A Nanobody Against a PqqD Family Protein

An asparagine sits in a short loop between a strand and a helix, and two of the nanobody's loops meet over it. It belongs to our target, a PqqD family protein from Candidatus Cryptobacteroides sp. Everything we say about binding rests on scoring predicted structures, so both the structures and the outcomes are computed rather than measured.

Here is the target: MKIRNRHNIRLRKMGSRYMIVNPSSSAINMTDVYTLNESAAFLMRKCLDSESFEIADLVSWLMEEYDVAPELATADATATAEEWLRLELAES

Here is the starting nanobody: QVQLVESGGGLVQVGGSLRLSCVVSGSLFVLSTVGWYRQAPGKRREMVADIDSRGSTDYAGSVKGRFTISRDNAKKTSYLQMNNVKPEDTGVYYCRLFHVLDYWGQGTQVTVSS

Folding the sequences together gives this model.
């Protein structure tokens, strides 16, 4: 399944946390702001730099950057993608 | 579904030690920052310690040098080692997972007696 980020999502570092601002909301609504930890921000950066991605891409990126077993990486990557789809930070 | 279950709370004498555990079922443990928070009666829930996905730790000033947070990714468990406990450490201790959304456990009571 191919997944892609919504247009115009921007990622900003704010101290020890990261914020996502989603300007694809209505023209008067700039309230779609999400706070991410470092690992979520790492994955989001990879996804924003890609035209599209699959769960397998997320797994690969996690295993390259973090010391994590494949089954754990797959579970967390899948859950992350599901969260992003539900929050409308991504679409398929 | 992500669920967090804390355990290890109870009665401990001043100056004693206690180890809390937070077992996470489901996914997101490895990628999340794990935090321990506490709440005394009539007070707000406050951060005690956290540990990020790379193992970097941070502590509230009131517990630094006495408490140690750790994580075991294979067991999807975080530990809070509480040493040299004080009466002000009394409260309900909560485990928190943070990735994008917050997930909280039910809490475990710690009571420090003289």
């Amino acid at each position: 399944m191919k997944i892609r980020n919504r247009h115009n999502i921007r990622l900003r570092k704010m101290g020890s946390r990261y914020m996502i601002v989603n300007p694809s909301s209505s023209a008067i609504n700039m309230t779609d702001v999400y706070t991410l930890n470092e690992s979520a921000a790492f994955l989001m950066r990879k996804c924003l730099d890609s035209e599209s991605f699959e769960i397998a891409d997320l797994v690969s990126w996690l295993m390259e950057e973090y010391d994590v077993a494949p089954e754990l990486a797959t579970a967390d990557a899948t859950a992350t993608a599901e969260e992003w789809l539900r929050l409308e930070l991504a679409e398929s | 579904q992500v669920q967090l279950v804390e355990s290890g709370g109870g009665l401990v004498q001043v100056g004693g030690s206690l180890r809390l555990s937070c077992v996470v079922s489901g996914s997101l443990f490895v990628l999340s920052t794990v935090g321990w928070y506490r709440q005394a009666p009539g007070k707000r829930r406050e951060m005690v310690a956290d540990i990020d996905s790379r193992g970097s730790t941070d502590y509230a000033g009131s517990v630094k040098g006495r408490f140690t947070i750790s994580r075991d990714n294979a067991k999807k468990t975080s530990y809070l080692q509480m040493n040299n406990v004080k009466p002000e450490d009394t409260g309900v201790y909560y485990c928190r997972l943070f990735h994008v959304l917050d997930y909280w456990g039910q809490g475990t009571q710690v009571t420090v007696s003289s």

Numbering runs sequentially along each chain, without an antibody scheme. Our asparagine is the target's Asn37, touched by both CDR1 and CDR3. CDR1 also lies along the target helix bearing Asp76, while CDR2 reaches toward the target's Glu65 and Tyr66. Every swap is made in the binder, on the best design so far, which we call the reference.

We begin with Asp52Ser/Tyr103Ala. Asp52, in CDR2, has no steady contact, while Tyr103, in CDR3, hydrogen bonds to the target's Glu83. With this pair on the binder, predicted binding is down, and we keep the starting design. Ser52 only grazes the target's Glu38, Ala103 makes no lasting contact, and the binder's Leu101 also leaves Glu83. Losing hold of that glutamate is the likely cost, though the swaps are not separated.

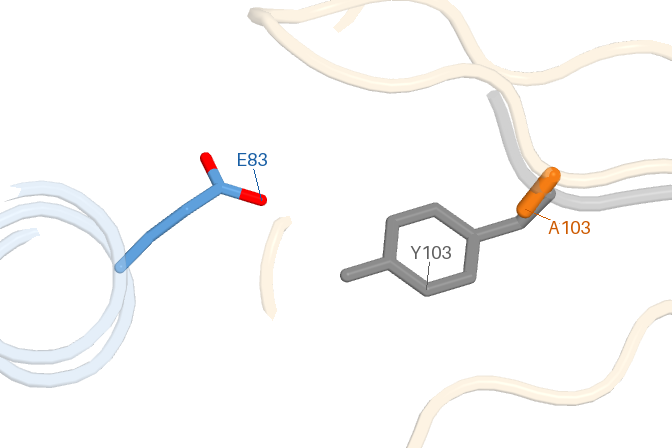
Tyr103Ala beside the target's Glu83, with the old side chain gray, the new one orange and target residues blue. These views use one predicted model apiece and draw its polar contacts as dashes; the text counts only contacts that most of the models share.

Round two is Thr33Glu/Phe98Gly. Thr33, in CDR1, hydrogen bonds to the target's Asn37. Phe98, in CDR3, lies over the target's Thr35, Leu36 and Asn37, and its backbone bonds to Asn37. Carrying these swaps, the binder forms a far weaker predicted interaction than the reference does. No reliable pose emerges. Adding a charge or removing a ring could each disturb the contacts around the asparagine.

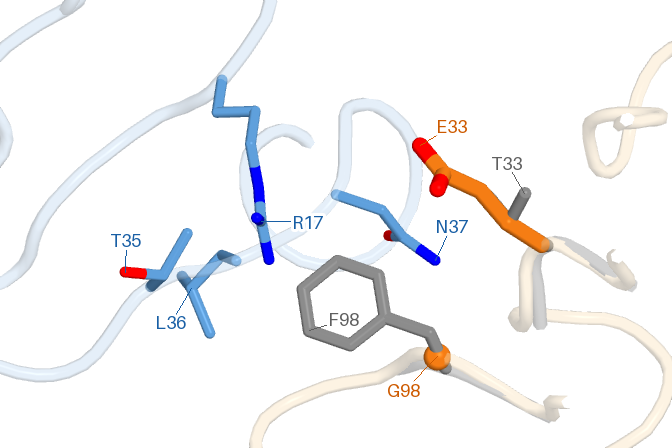
Phe98Gly and Thr33Glu with the target's Arg17, Thr35, Leu36 and Asn37.

Next, Phe98His alone changes that ring over the target's Thr35 to Asn37. Basically, it pushes predicted binding upward, and it enters the reference. His98 keeps the backbone bond to Asn37 and adds a hydrogen bond to the backbone of Thr35. Its binder neighbor His99 gains bonds to the target's Asn37 and Ser39. An exposed strand edge offers polar backbone groups, so a ring that can hydrogen bond plausibly suits it better.

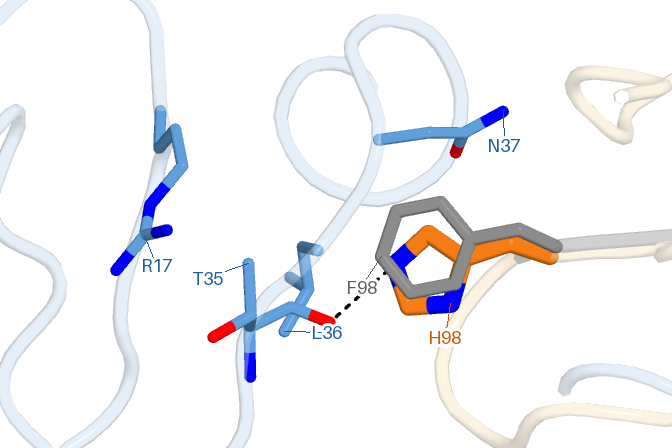
Phe98His with the target's Arg17, Thr35, Leu36 and Asn37.

Round four is Val30Trp/His99Leu. Val30, in CDR1, touches the target's Val68 and Leu72, and its backbone bonds to Asp76. His99 pairs backbone to backbone with the target's Asn37, bonds to Asn37, Ser39 and Thr80, and rests against Ala40 and Thr80. Predicted binding is up against the reference, and both swaps carry forward. Trp30 keeps valine's contacts and spreads across the target's Leu62, Tyr66, Ala73 and Asp76. Leu99 gives up the side-chain bonds but keeps the pairing and packing, and the binder's Arg54 loses a salt bridge to the target's Glu38. Fuller burial of a greasy patch probably outweighs those losses, but we cannot divide the credit.

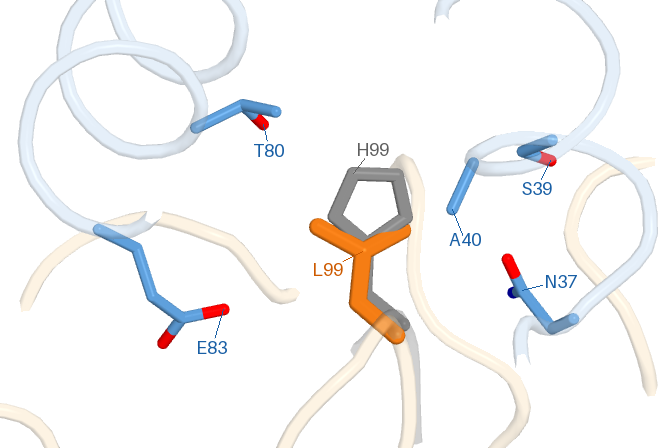
His99Leu with the target's Asn37, Ser39, Ala40, Thr80 and Glu83.

Now take Leu31Ala/His98Trp. Leu31, in CDR1, nestles against the target's Leu62 and Asp76, with backbone bonds to Asn37, Ser39 and Asp76. His98 holds the target's Thr35 and Asn37. The resulting interaction is predicted to be far weaker than the reference's, and the model cannot place the binder confidently. Alanine may leave a cavity, tryptophan may crowd the strand, or both.

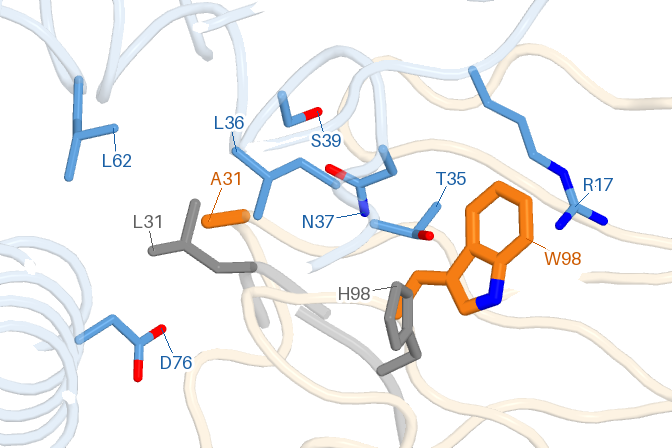
Leu31Ala and His98Trp with the target's Arg17, Thr35, Leu36, Asn37, Ser39, Leu62 and Asp76.

Round six is Leu28Tyr/Tyr103Arg. Leu28, in CDR1, touches the target's Ala79 and Thr80 and makes a backbone bond to Asp76, while Tyr103 bonds to Glu83. The pair moves predicted binding essentially nowhere, so the reference stays. Tyr28 lies against Asp76 and Ala79 without the backbone bond. Arg103 forms a salt bridge with Glu83 but comes close to the target's Arg86, so attraction and repulsion may cancel.

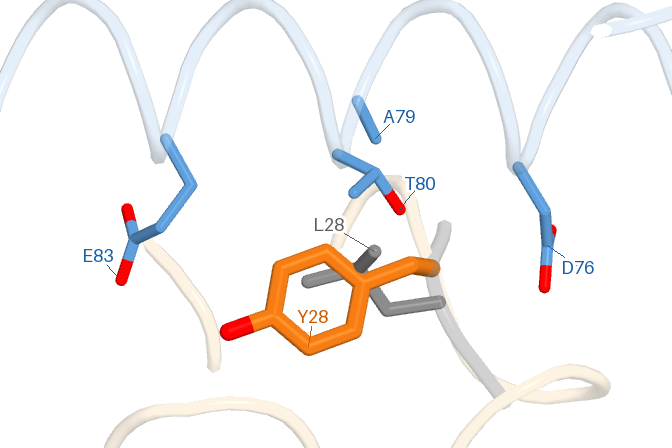
Leu28Tyr with the target's Asp76, Ala79, Thr80 and Glu83.

Then comes Leu28Phe/Ser53Val. Leu28 still sits by the target's Asp76, Ala79 and Thr80, and Ser53, in CDR2, hydrogen bonds to the target's Ser39. Predicted binding is up, and this becomes the reference. Phe28 lies along the helix at Ala79 and Glu83, and Val53 meets the target's Tyr66. In CDR3, Val100, Leu101 and Tyr103 gain contacts with the target's Leu87, Tyr34 and Arg86, respectively. Broader packing seems to repay the lost hydrogen bonds, though neither swap is tested alone.

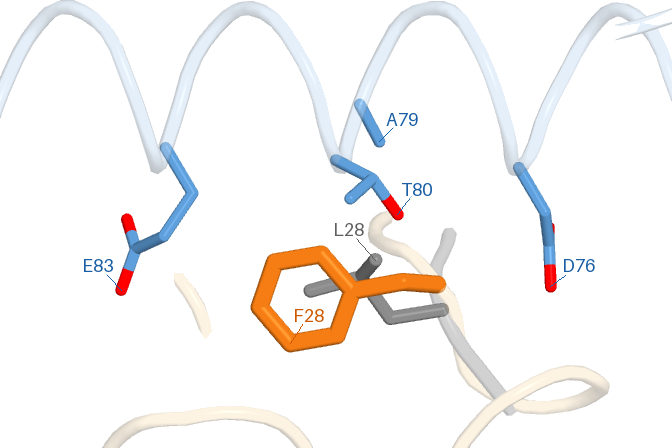
Leu28Phe with the target's Asp76, Ala79, Thr80 and Glu83.

Round eight, Leu99Arg, replaces the leucine that pairs with the target's Asn37 and rests against Ala40 and Thr80. The modelled interaction is far weaker than the reference's. Arg99 does keep the pairing, bond to Thr80 and form a salt bridge with the target's Glu83. However, the binder's Trp30 and Leu31 both lose their backbone bonds to the target's Asp76. Accommodating the long, charged chain apparently shifts CDR1, at a price the salt bridge cannot cover.

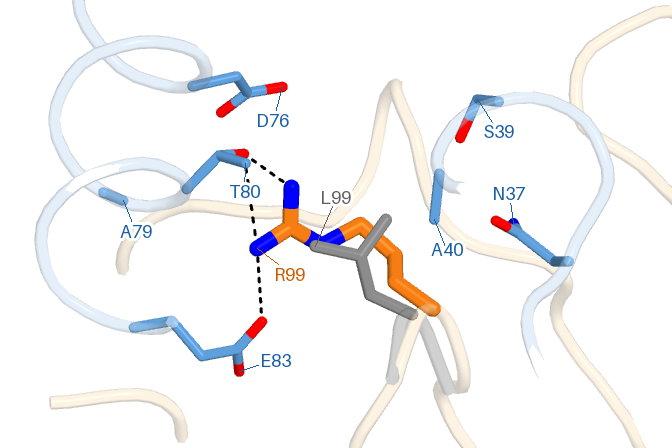
Leu99Arg with the target's Asn37, Ser39, Ala40, Asp76, Ala79, Thr80 and Glu83.

Ser27Val changes a CDR1 residue that only brushes the target's Ala79. It pushes predicted binding neither way, and we keep the serine. Val27 does settle against Ala79, but a small contact at the rim presumably adds little.

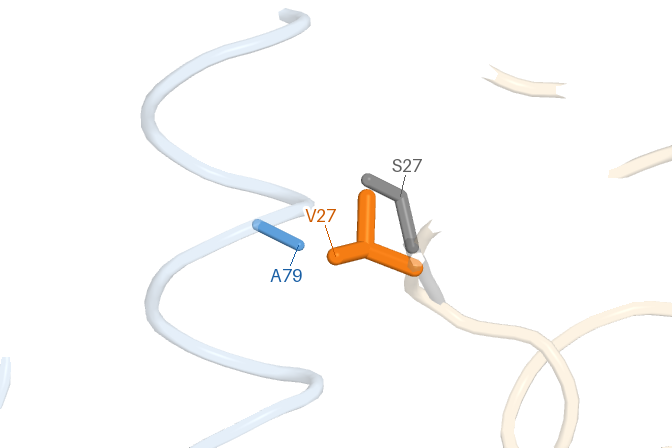
Ser27Val with the target's Ala79.

Round ten, Trp30Val/His98Phe, restores two starting residues. Trp30 covers the target patch around Leu62, Tyr66 and Leu72, and His98 bonds to the backbone of the target's Thr35. Predicted binding is far down against the reference. Val30's packing shrinks to the target's Val68 and Leu72, Phe98 cannot make the Thr35 bond, and the binder's Thr33 loses its bond to the target's Asn37. That fits rounds three and four, without isolating the tryptophan's share.

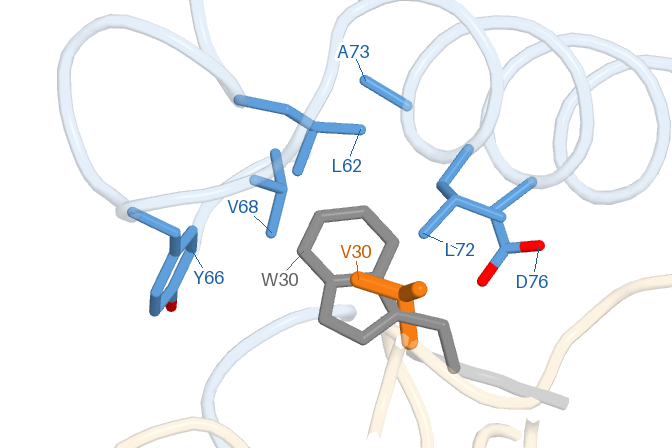
Trp30Val with the target's Leu62, Tyr66, Val68, Leu72, Ala73 and Asp76.

Next is Arg54Ser/Leu99Pro. Arg54, in CDR2, forms a salt bridge with the target's Glu65 and leans on Tyr66, while Leu99 pairs with the backbone of Asn37. So changed, the binder forms a far weaker predicted interaction, with no trustworthy pose. Proline lacks a backbone amide hydrogen and constrains the loop, so it could break the pairing, while serine cannot replace the salt bridge.

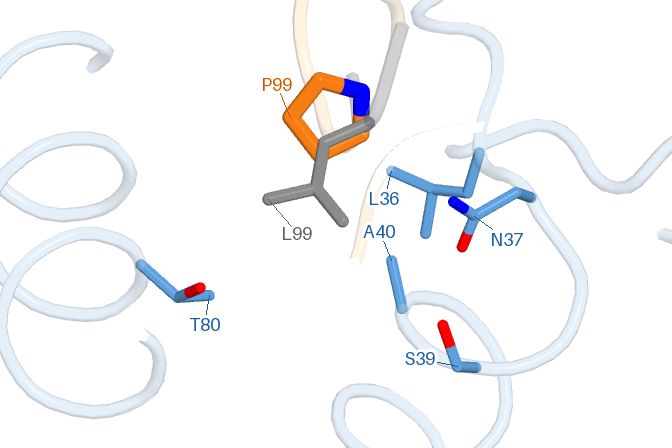
Leu99Pro with the target's Leu36, Asn37, Ser39, Ala40 and Thr80.

Arg54Ser/Leu99Phe alters the same residues, the arginine at the target's Glu65 and the leucine at Ala40 and Thr80. This pushes predicted binding downward. Ser54 has no steady contact. Phe99 keeps the pairing and also touches the target's Ser39, but the binder's Trp30 and Leu31 lose their backbone bonds to the target's Asp76, as they did with Arg99. Bulk here may displace CDR1, though the missing salt bridge could also explain the drop. Since both rounds share Ser54, proline looks more damaging than phenylalanine.

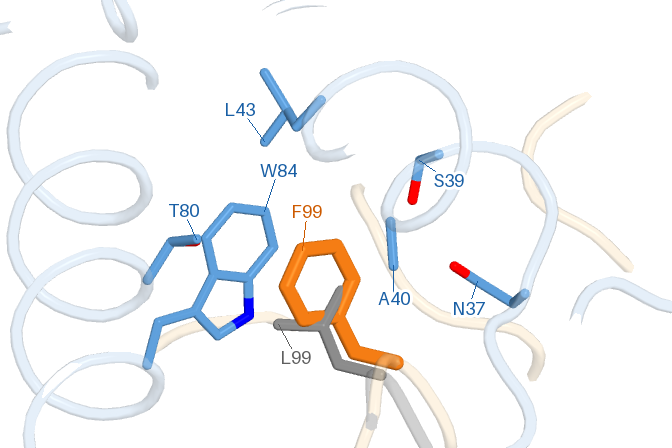
Leu99Phe with the target's Asn37, Ser39, Ala40, Leu43, Thr80 and Trp84.

Round thirteen is Thr33Asn, at the residue that hydrogen bonds to the target's Asn37. Predicted binding is down against the reference. Asn33 still makes that bond, and the only loss is between the binder's Trp30 and the target's Ala73. The contacts do not really explain this one.

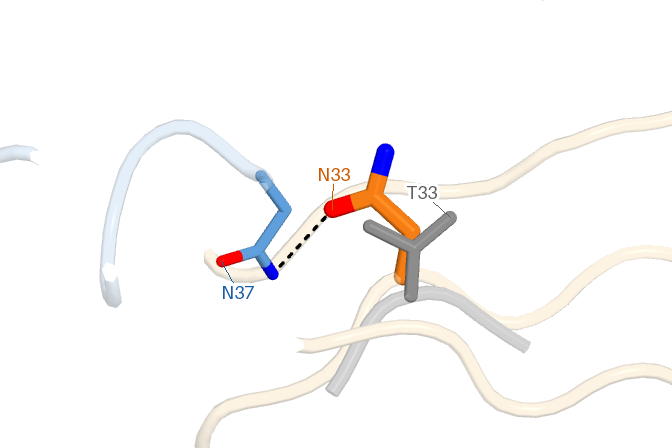
Thr33Asn with the target's Asn37.

Now Leu31Phe replaces the leucine tucked against the target's Leu62 and Asp76. The computed interaction is weaker than the reference's. Phe31 keeps the backbone bonds and adds packing with the target's Ser39, Ala40 and Leu43, while contacts with the target's Ala73, Arg86 and Leu87 disappear elsewhere. The ring may be too bulky for this spot.

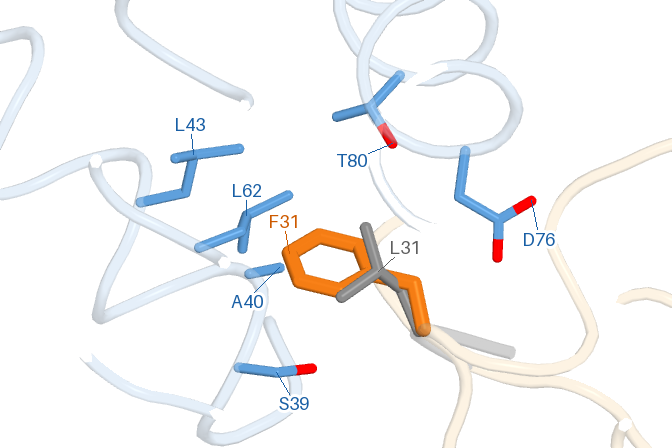
Leu31Phe with the target's Ser39, Ala40, Leu43, Leu62, Asp76 and Thr80.

Leu31Ile offers a different shape in the same space by the target's Leu62 and Asp76. Predicted binding goes essentially nowhere, and leucine stays. Ile31 reproduces leucine's contacts. The same outlying contacts vanish as with phenylalanine, so those losses alone cannot explain the previous drop. The size of the side chain is the likelier difference.

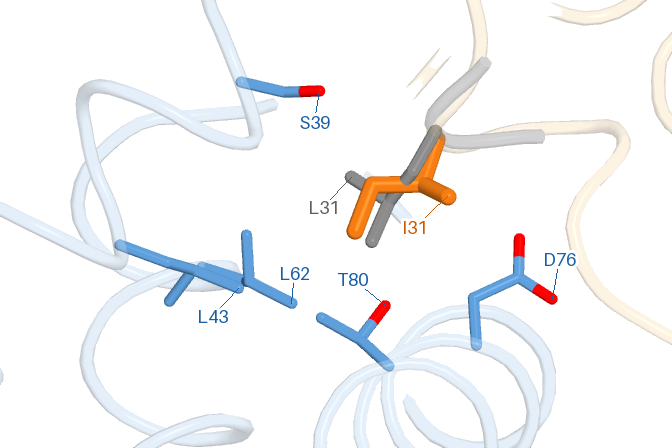
Leu31Ile with the target's Ser39, Leu43, Leu62, Asp76 and Thr80.

Round sixteen is Leu31Asn, again at the side chain touching the target's Leu62 and Asp76. Predicted binding is far down, and no dependable pose is found. Asparagine is close to leucine in size, so polarity is the likely problem. Burying an amide beside Leu62 would cost it water without an obvious replacement partner.

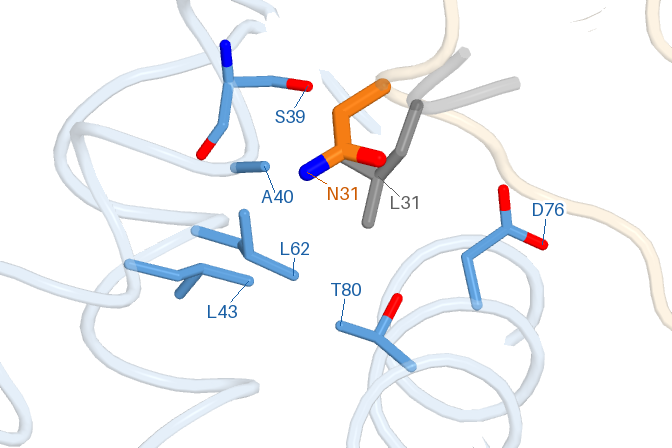
Leu31Asn laid onto the reference's pose, with the target's Ser39, Ala40, Leu43, Leu62, Asp76 and Thr80.

Then we have Ser27Tyr/Phe29Leu, in CDR1, where Ser27 skims the target's Ala79 and Phe29 skims Asp76. Carrying these, the binder forms a far weaker predicted interaction than the reference. Tyr27 rests on Ala79 and Leu29 remains marginal. But the binder's Phe28 loses the target's Ala79 and Glu83, and Trp30 loses the target's Leu62. Tyrosine may displace its neighbor, or Phe29 may have supported the loop's shape.

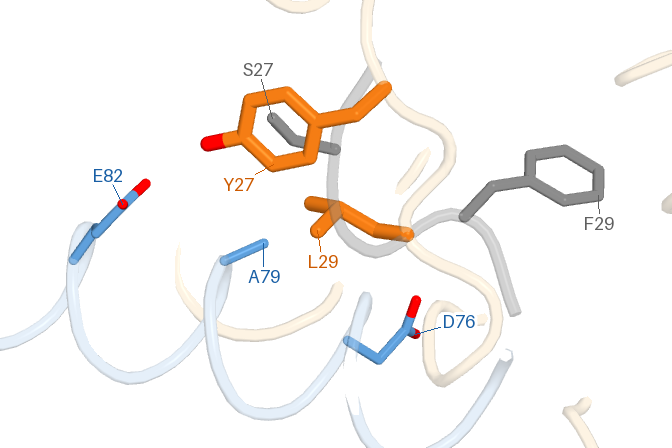
Ser27Tyr and Phe29Leu with the target's Asp76, Ala79 and Glu82.

Round eighteen is Phe28Tyr/Leu31Tyr. Phe28 lies against the target's Ala79 and Glu83, and Leu31 against Leu62 and Asp76. The pair pushes predicted binding sharply downward. Tyr28 bonds to Asp76 and the backbone of Ala79 but leaves Glu83. Tyr31 bonds to the target's Thr80 and the backbone of Asp76, but gives up Leu62 and its own backbone bond to Asp76. We suspect Tyr31, since bulk and polarity each fared poorly there, but the pair cannot prove it.

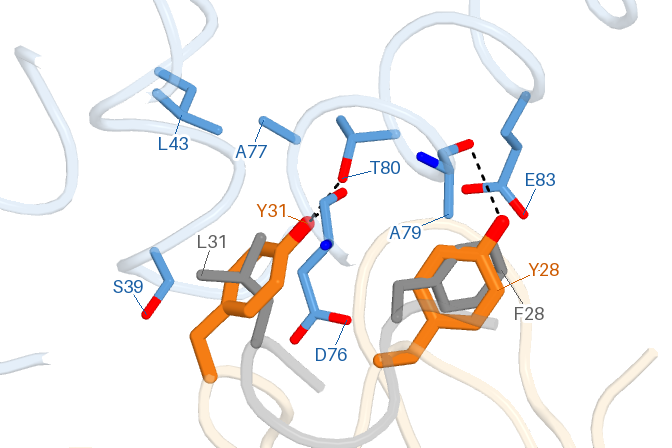
Leu31Tyr and Phe28Tyr with the target's Ser39, Leu43, Asp76, Ala77, Ala79, Thr80 and Glu83.

The best design is therefore the reference from round seven, carrying Leu28Phe/Val30Trp/Ser53Val/Phe98His/His99Leu. Its modelled interface is confident, and it is predicted to bind far better than the start.

Here is its sequence: QVQLVESGGGLVQVGGSLRLSCVVSGSFFWLSTVGWYRQAPGKRREMVADIDVRGSTDYAGSVKGRFTISRDNAKKTSYLQMNNVKPEDTGVYYCRLHLVLDYWGQGTQVTVSS

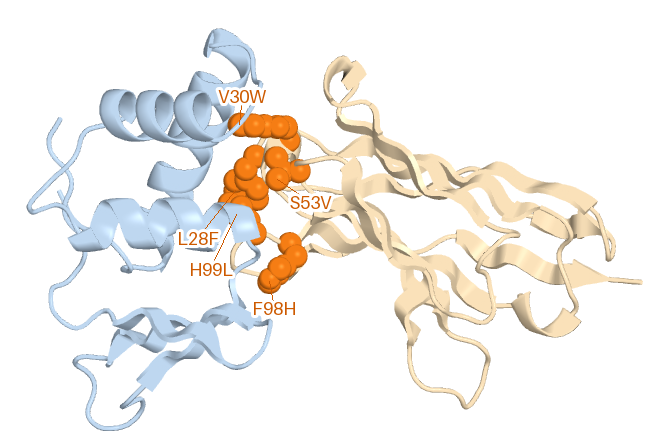
The whole final complex, with the target pale blue, the binder pale orange and side chains that differ from the start as orange spheres.

So what does this target want? The predictions favor backbone hydrogen bonds from binder positions 31, 98 and 99 to the target's Asn37, and from 30 and 31 to its Asp76. Around these, they favor histidine at 98 for the strand edge, threonine at 33, and a medium aliphatic side chain at 31, either leucine or isoleucine. Tryptophan at 30 over the greasy patch, leucine at 99, phenylalanine at 28 and valine at 53 all belong to the favored design, though each arrived with a partner. That design also keeps the binder's Arg54 at the target's Glu65, and Tyr103 between the target's Glu83 and Arg86.

The predictions disfavor aromatic or polar side chains at 31, arginine or proline at 99, and asparagine at 33. They also advise caution in changing 27 and 29 together, however little those residues touch. Above all, they favor preserving the fit of CDR1 over collecting new hydrogen bonds or salt bridges.